Reshaping an antibody against a Saprospira DUF7793 protein

This site on a DUF7793 domain-containing protein from Saprospira sets hydrophobic helical side chains beside charged arginines. The binder, an antibody Fv, must cover greasy surface while accommodating polar groups that are costly to take out of water. All structures and binding effects here, however plausible, are computed rather than measured.

Target: MEKELMITPIAKLWQLGPKLLRVEYLPVVTEIEKIDAHFALLTEHFGKELYMLVDIRQVRSANAKARRHIAKNNDVTAAAAIIVNNGPSAIIGNFFLRFDGPPFPAKLFTQEEKALNWLNKQN

Starting design: VH: EVQLVQSGAEVKKPGSSVKVSCKASGGIFLSYAFSWVRQAPGQGLEWMGVILALDGEADYAQKFQGRVTITADESTSTAYMELSSLRSEDTAVYYCARIDNLVDEGEEEYWGQGTLVTVSS VL: NFMLTQPHSVSESPGKTVTISCTRSSGNIGIHWVQWYQQRPGSAPTTVIYRNDKRESGVPDRFSGSIDSSSNSASLTISGLKTEDEADYYCQSVDSSTGDEVFGGGTKLTVL

Predicted complex (target, then binder):
């Protein structure tokens, strides 16, 4: 993996194309102020209508308030492919899609190659 | 083998509270979400809230915000729903549903048998 | 806020096919997963379809779910109707603006 383009308060970022980002969330995602700063940075540097390859495999803690805040306040994403492992990240990811209801197309994957293929078809 | 067993029927007076239990047998409790849904006599299904056992935090329907508390207790493998300030229109069958989430094997969702709560003076 | 609108009732003969619609009043039906539940008289609901078109374990393949973006609706289709299919059917999805899970009003399926 190439060196990340930037680190936000909650994630490491790589740019894979003009509107295509790889986002690796840090292990703890609980603070609303950090989440807001993250999306402000995305808007400032990349604009909106972004296609996101999102890796949550390292997320250890993402409380309900933070998940709801992300779902309601993520206005930059056109579609997201979410990478999980068979453990806590799968549980968190499925719950997020089932109950928090982000306002964009999203799908879970255990394999990054399949996630990227699906995401490319959304563009 | 999955079993989802709720506590028995209750008769309550207006202004009181009720706490319904939902015991989940089998599997890994922390991997489950528990959704609570009620059904008034002759009416449709109405969502009340959900808890993810992993983090122990609940989301509530706007209608019930402030009156409902949903909890999960790993030590007894039991989810709970408590509804306060009961009114006659809270008379309903209260269901819990357990949602198992597996990324590539499908989702299994199991419903409890229901708990009738009757609110009358 | 949005509503999921279902027909109040549908009926069809054994062996035939019925389609129950579920129309979303605002927002795009294709963004959030749609579930379908079956409730026989006097019983708890059971899940039939999850994630738009996936059958729950043990559900016969004559049950299918679909999404139609042009009409902003989901559909439950039951082919080869049997008398045991007589039940109330509910669709369900999420309101991303509130986080509420929203059920349709329910459809009573009669098999005559």
């Amino acid at each position: 993996m190439e060196k990340e383009l930037m680190i936000t308060p909650i994630a490491k970022l790589w740019q894979l194309g003009p509107k295509l980002l790889r986002v690796e969330y840090l292990p703890v995602v609980t603070e609303i102020e950090k989440i807001d700063a993250h999306f402000a940075l995305l808007t400032e540097h990349f604009g909106k209508e972004l296609y996101m390859l999102v890796d949550i495999r390292q997320v250890r803690s993402a409380n309900a308030k933070a998940r709801r805040h992300i779902a309601k306040n993520n206005d930059v994403t056109a579609a997201a492919a979410i990478i999980v492992n068979n453990g806590p990240s799968a549980i968190i990811g499925n719950f997020f899609l089932r109950f928090d209801g982000p306002p964009f197309p999203a799908k879970l994957f255990t394999q990054e190659e399949k996630a990227l293929n699906w995401l490319n078809k959304q563009n | 083998e999955v079993q989802l067993v709720q506590s028995g029927a209750e008769v309550k007076k207006p202004g009181s509270s009720v706490k319904v239990s939902c015991k989940a047998s089998g599997g890994i409790f922390l991997s489950y979400a528990f959704s609570w849904v009620r059904q008034a006599p002759g009416q449709g299904l109405e969502w009340m809230g959900v808890i993810l056992a992993l983090d122990g935090e609940a989301d509530y329907a706007q209608k019930f915000q402030g009156r409902v508390t949903i909890t999960a207790d790993e030590s007894t493998s039991t989810a709970y729903m408590e509804l306060s300030s009961l009114r006659s229109e809270d008379t309903a069958v209260y269901y819990c549903a357990r949602i198992d989430n597996l990324v590539d094997e499908g989702e299994e969702e199991y419903w409890g048998q229901g708990t009738l709560v009757t609110v009358s003076s | 806020n949005f509503m999921l609108t279902q027909p109040h009732s549908v009926s069809e003969s054994p062996g035939k096919t019925v389609t129950i619609s579920c129309t979303r009043s605002s927002g795009n039906i294709g963004i959030h997963w749609v579930q379908w539940y079956q409730q026989r008289p006097g019983s708890a609901p059971t899940t039939v379809i999850y994630r738009n078109d996936k059958r729950e374990s043990g559900v016969p393949d004559r049950f299918s779910g679909s999404i139609d973006s042009s009409s902003n609706s989901a559909s439950l289709t039951i082919s080869g109707l049997k008398t045991e299919d007589e039940a109330d059917y509910y669709c369900q999805s999420v309101d991303s603006s509130t986080g509420d899970e929203v059920f349709g009003g329910g459809t009573k399926l009669t098999v005559l």

Numbering is sequential along each chain. Binder residues are marked heavy or light, and all others belong to the target.

1. Heavy Val103, in CDR-H3, rests against Val84, Ala90 and Leu108. Is heavy V103D likely to strengthen binding? Result: Yes, it is predicted to, and this mutant becomes the reference, the best design so far, on which further edits build. The aspartate only grazes Asn94, and heavy Ser31 leaves Ile91, so the contacts do not explain the gain.

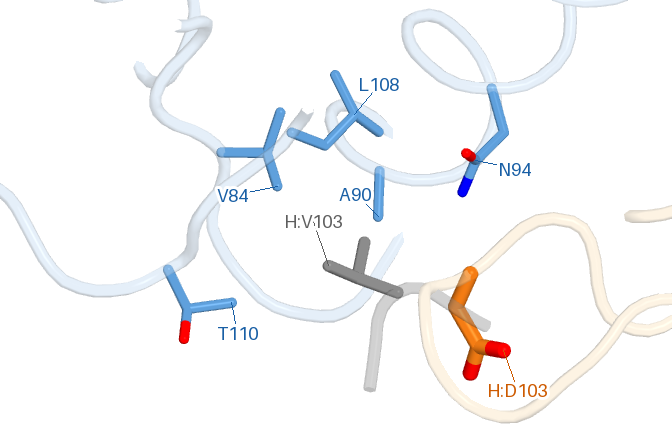
Heavy V103D with Val84, Ala90, Asn94, Leu108 and Thr110, showing the old side chain gray, the new one orange and target residues blue. Dashes in these pictures mark polar contacts in a single prediction; the text follows the consensus of the predictions, so the two can differ.

2. Heavy Glu107, in CDR-H3, forms a salt bridge with Arg98. Should we worry about heavy E107D? Result: Yes, binding is predicted to worsen, and the reference stands. The aspartate holds no steady contact, probably because it is one methylene too short to reach the arginine.

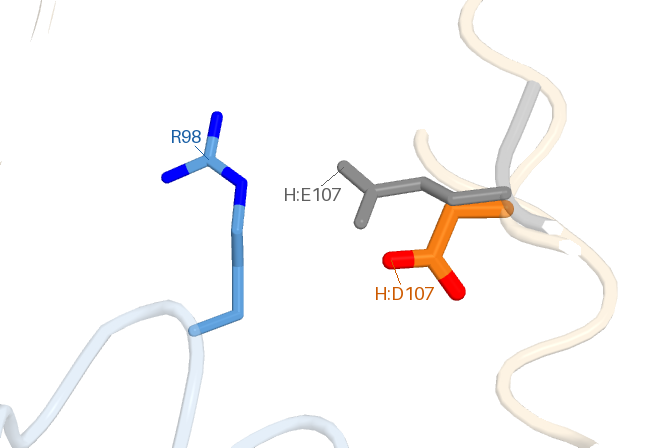
Heavy E107D with target Arg98.

3. Light Glu101, in CDR-L3, pairs with Arg98 and touches Phe99. Is light E101N affinity-enhancing, affinity-reducing or neutral? Result: Neutral as modelled, and not kept. Asparagine loses the salt bridge and only skims both residues. The two heavy-chain glutamates at Arg98 may supply enough countercharge.

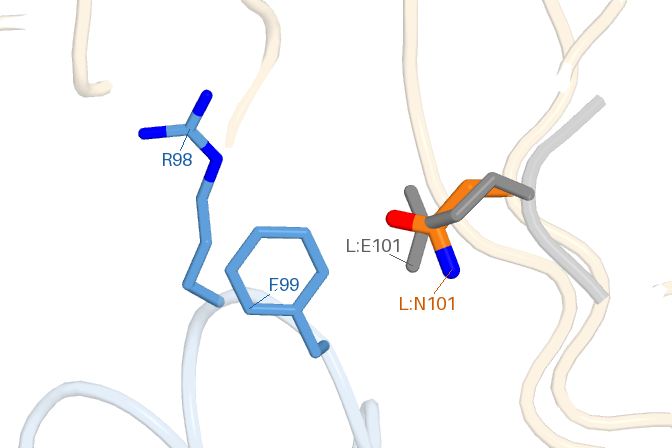
Light E101N with target Arg98 and Phe99.

4. Light Gln35, in the framework, lies against Arg98. Is light Q35E a favourable change? Result: No, it is predicted to be unfavourable and is dropped. Glutamate keeps the contact and adds a salt bridge, but burying another charge among nearby acids may cost more than the bridge returns.

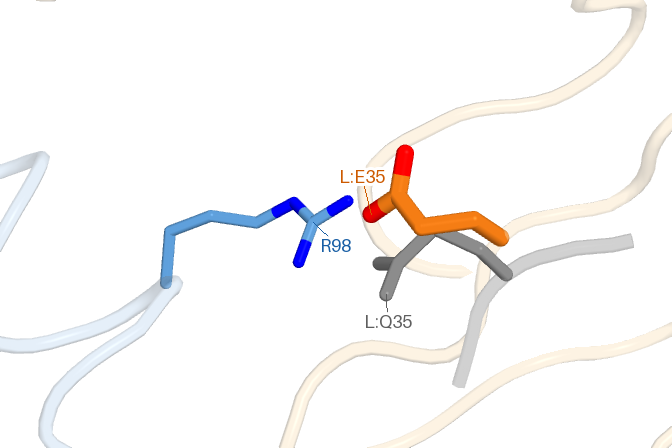
Light Q35E with target Arg98.

5. Light Val94, in CDR-L3, brushes Arg98, Phe99 and Gly101. What happens to affinity with light V94E? Result: Computed affinity falls, so valine stays. The glutamate pairs with Arg98, but light Tyr37 loses its hydrogen bond to that arginine and light Ser96 leaves Pro103. Small contact gains in CDR-H2 apparently cannot offset the disturbance.

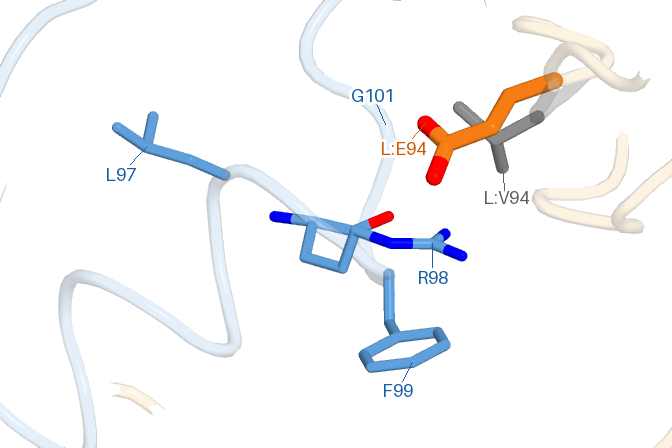
Light V94E with target Leu97, Arg98, Phe99 and Gly101.

6. Light Thr98, in CDR-L3, just reaches Arg68 and Lys72. Is light T98I likely to strengthen binding? Result: No, it is predicted to be neutral and is set aside. A backbone hydrogen bond to Arg68 appears while light Ser96 loses Pro103, perhaps an even trade.

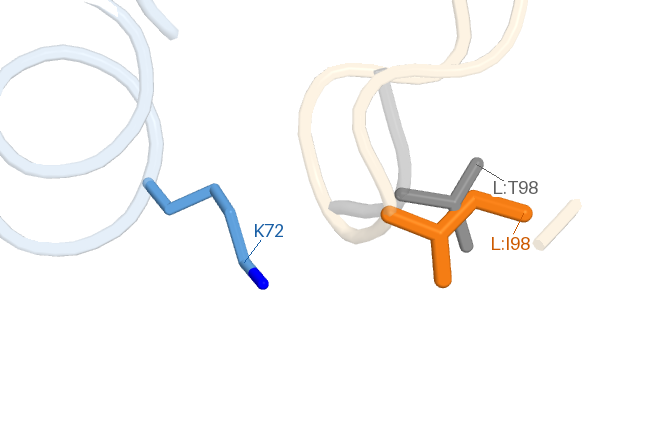
Light T98I with target Lys72.

7. Heavy Asn101, in CDR-H3, has no lasting target contact in the reference. Might heavy N101L damage binding? Result: No, predicted binding improves greatly, and this becomes the reference. Leucine nestles against Ile91, Asn94 and Phe95, with a backbone hydrogen bond to Asn94. Heavy Ser31 and heavy Leu54 take over Ile91 from heavy Leu52, and heavy Ala33 gains Phe99. Better burial of the helix's hydrophobic face is the likely reason.

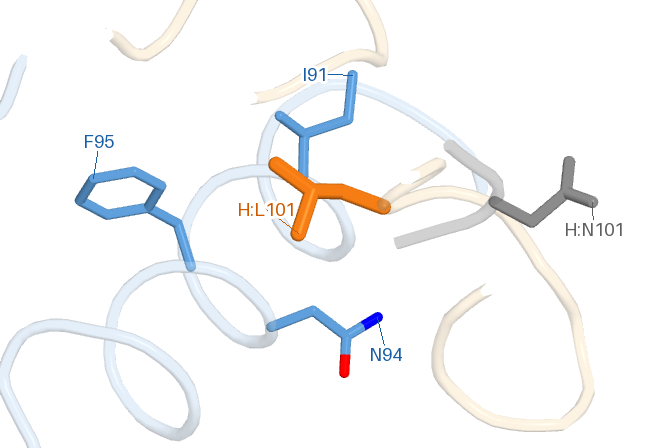
Heavy N101L with target Ile91, Asn94 and Phe95.

8. Heavy Leu54, in CDR-H2, covers Pro88, Ile91 and Ile92, while light Gly99, in CDR-L3, grazes Phe99. How should heavy L54E + light G99I be classed? Result: Affinity-reducing as modelled, and neither edit is kept. The isoleucine meets Arg68, Lys72 and Asp100, but the glutamate hardly engages the leucine's former partners. Charge probably suits that greasy patch poorly, though neither edit is tested alone.

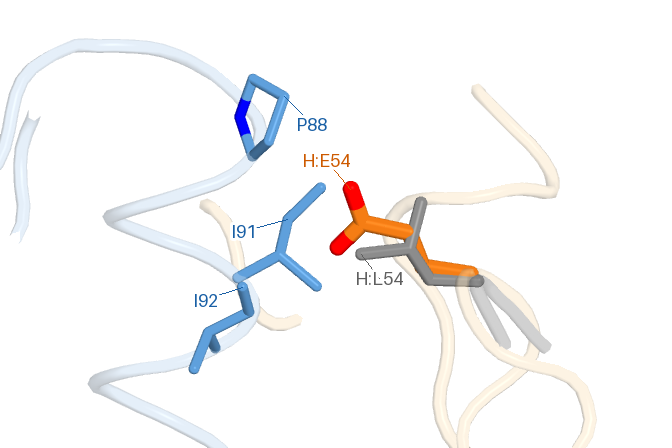
Heavy L54E with target Pro88, Ile91 and Ile92.

9. Heavy Val50, in CDR-H2, sits against Phe95 and Phe99. Would heavy V50L be favourable? Result: No, the prediction is unfavourable, and valine remains. Leucine touches the same rings, but heavy Glu57 leaves Asn63 and light His32 loses its hydrogen bond to the Pro102 backbone. The extra bulk may nudge the partners apart.

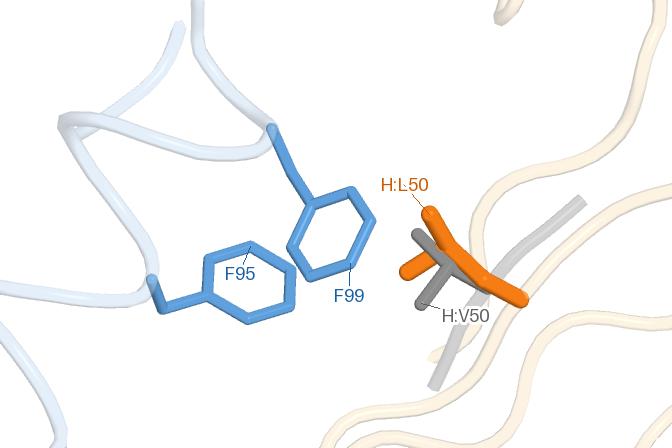
Heavy V50L with target Phe95 and Phe99.

10. Heavy Ile51, in CDR-H2, makes only glancing contact with Phe95. What does heavy I51P do to affinity? Result: Predicted affinity falls sharply, and the edit is discarded. The mutant cannot be placed reliably on the target. Proline restricts the backbone and removes an amide hydrogen, which may distort the support for this loop.

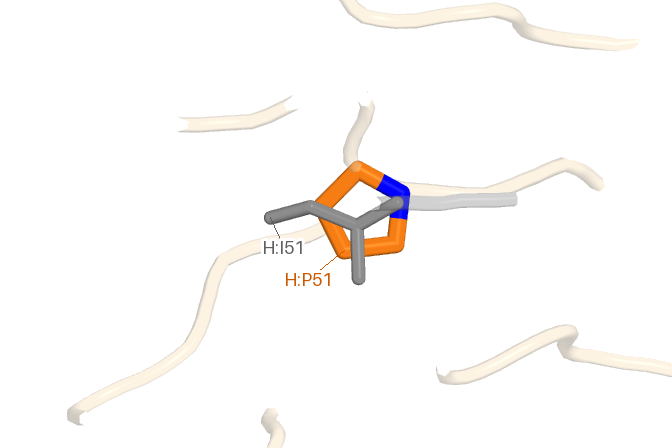
Heavy I51P overlaid on the reference pose, with no target residue near enough to draw.

11. Heavy Leu101 contacts Ile91, Asn94 and Phe95, and its backbone hydrogen-bonds to Asn94. Is heavy L101I likely to tighten binding? Result: No, it is predicted to weaken it greatly, so leucine stays. Isoleucine keeps all these contacts, leaving the loss unexplained by them. Branching closer to the backbone may strain the loop or spoil the fit.

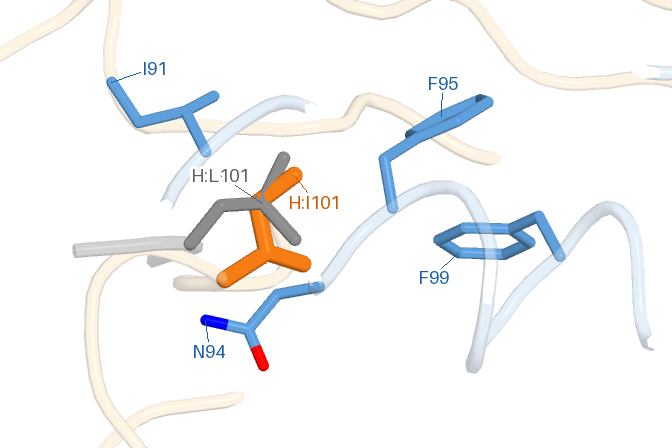
Heavy L101I with target Ile91, Asn94, Phe95 and Phe99.

12. Heavy Glu57, in CDR-H2, lies along Asn63 and Ala64, and light Thr98 skims Lys72. Is heavy E57L + light T98G cause for concern? Result: Yes, binding is predicted to worsen, and both edits are dropped. Leucine keeps the same neighbours, and glycine forms a backbone-to-backbone hydrogen bond with Asp100. Lost polarity or a looser loop could be responsible, but the effects cannot be separated.

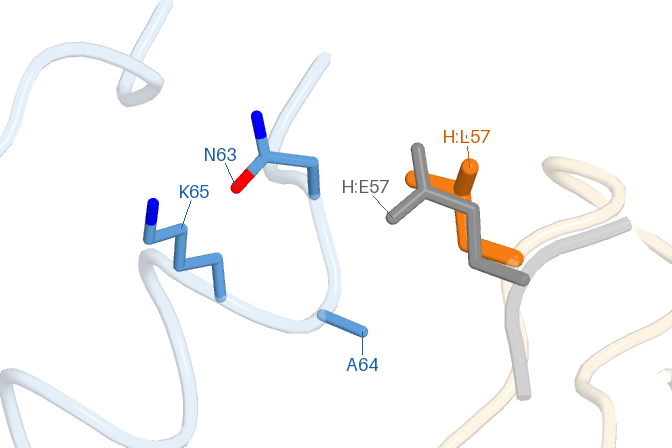
Heavy E57L with target Asn63, Ala64 and Lys65.

13. Heavy Asp59, in CDR-H2, pairs with Arg68 near the like-charged Asp100, while heavy Asp104, in CDR-H3, has no stable partner. Does heavy D59E + heavy D104I enhance affinity, reduce it or neither? Result: It enhances modelled affinity and becomes the reference. Glutamate bridges to Arg67 and touches Ala64, Arg68 and Phe95, still near Asp100. Isoleucine covers Leu108, Phe109 and Thr110, and heavy Asp103 gains a backbone hydrogen bond to Asn94, though light Gln92 loses its bond to Arg98. Longer reach, added hydrophobic burial or both may account for the gain.

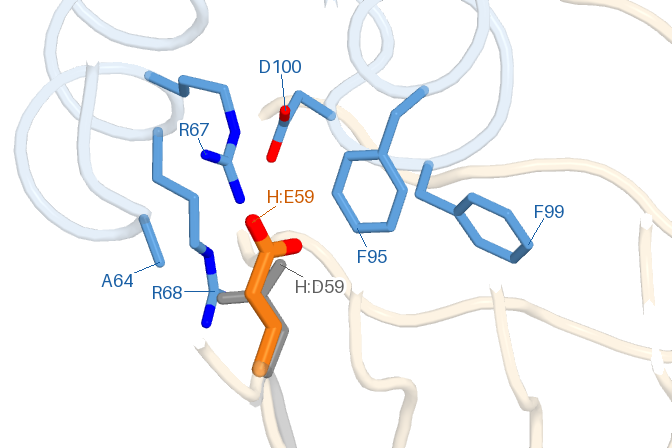
Heavy D59E with target Ala64, Arg67, Arg68, Phe95, Phe99 and Asp100.

14. Heavy Glu57 now touches Asn63 and hydrogen-bonds to the Ala64 backbone. Is heavy E57D favourable? Result: It is predicted to be neither favourable nor harmful, and is not adopted. Aspartate keeps both interactions, suggesting that either acid can reach.

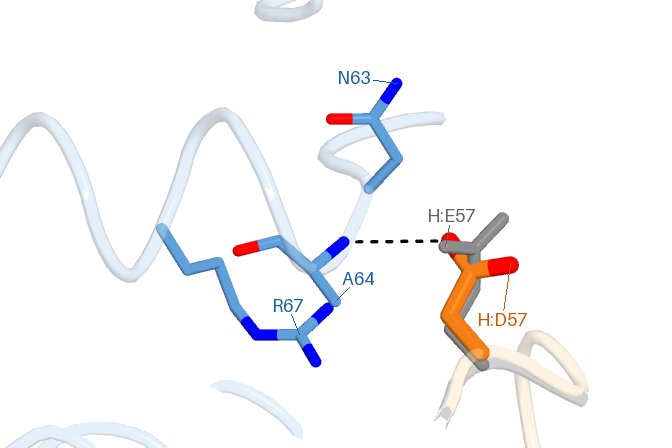
Heavy E57D with target Asn63, Ala64 and Arg67.

15. Heavy Leu52, in CDR-H2, meets Phe95, and light Trp33, in the framework, leans on Leu97 and Arg98. What happens with heavy L52M + light W33Y? Result: Computed affinity holds about steady, and the reference is unchanged. Methionine adds Ile91 and Ile92, tyrosine only brushes the tryptophan's partners, and light Gln92 regains its hydrogen bond to Arg98. Gains and losses may cancel.

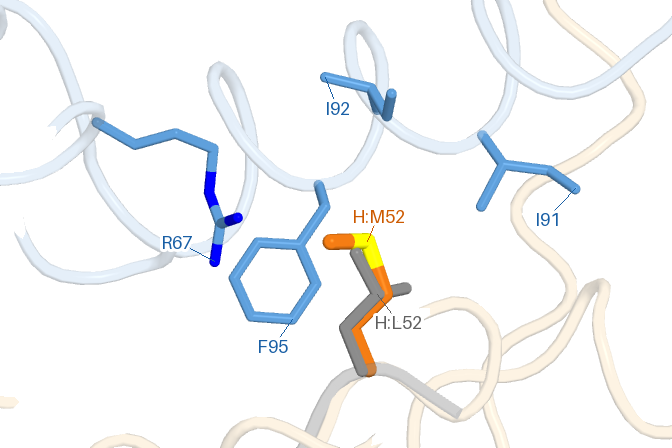
Heavy L52M with target Arg67, Ile91, Ile92 and Phe95.

The best design overall carries D59E + N101L + V103D + D104I, all in the heavy chain. It is predicted to bind far better than the start, through a confidently modelled interface.

Final design: VH: EVQLVQSGAEVKKPGSSVKVSCKASGGIFLSYAFSWVRQAPGQGLEWMGVILALDGEAEYAQKFQGRVTITADESTSTAYMELSSLRSEDTAVYYCARIDLLDIEGEEEYWGQGTLVTVSS VL: NFMLTQPHSVSESPGKTVTISCTRSSGNIGIHWVQWYQQRPGSAPTTVIYRNDKRESGVPDRFSGSIDSSSNSASLTISGLKTEDEADYYCQSVDSSTGDEVFGGGTKLTVL

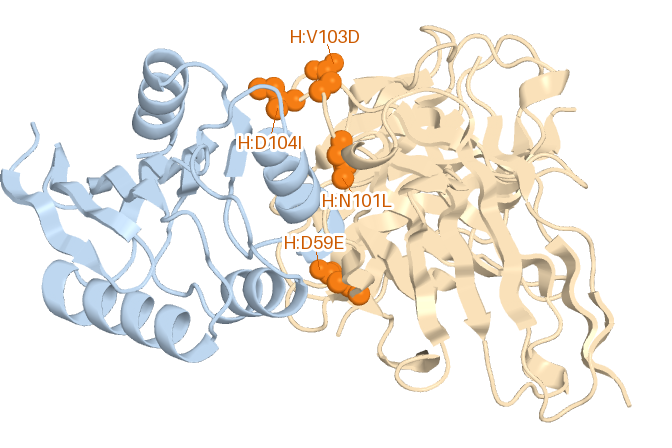
The final complex, with the target pale blue, the binder pale orange and side chains that differ from the start as orange spheres.

The predictions favour well-fitted hydrophobic cover over Ile91, Phe95 and Phe99: leucine at heavy 101 above all, valine at heavy 50 and probably leucine at heavy 54. They prefer aspartate to valine at heavy 103, and favour heavy Glu59 near Arg67 together with heavy Ile104 near Leu108 and Phe109. At Arg98 they favour the reach of heavy Glu107, which works alongside heavy Glu109 and light Tyr37, while the charge of light Glu101 appears dispensable. They argue against extra acids around Arg98, added bulk at heavy 50, proline at heavy 51 and isoleucine at heavy 101.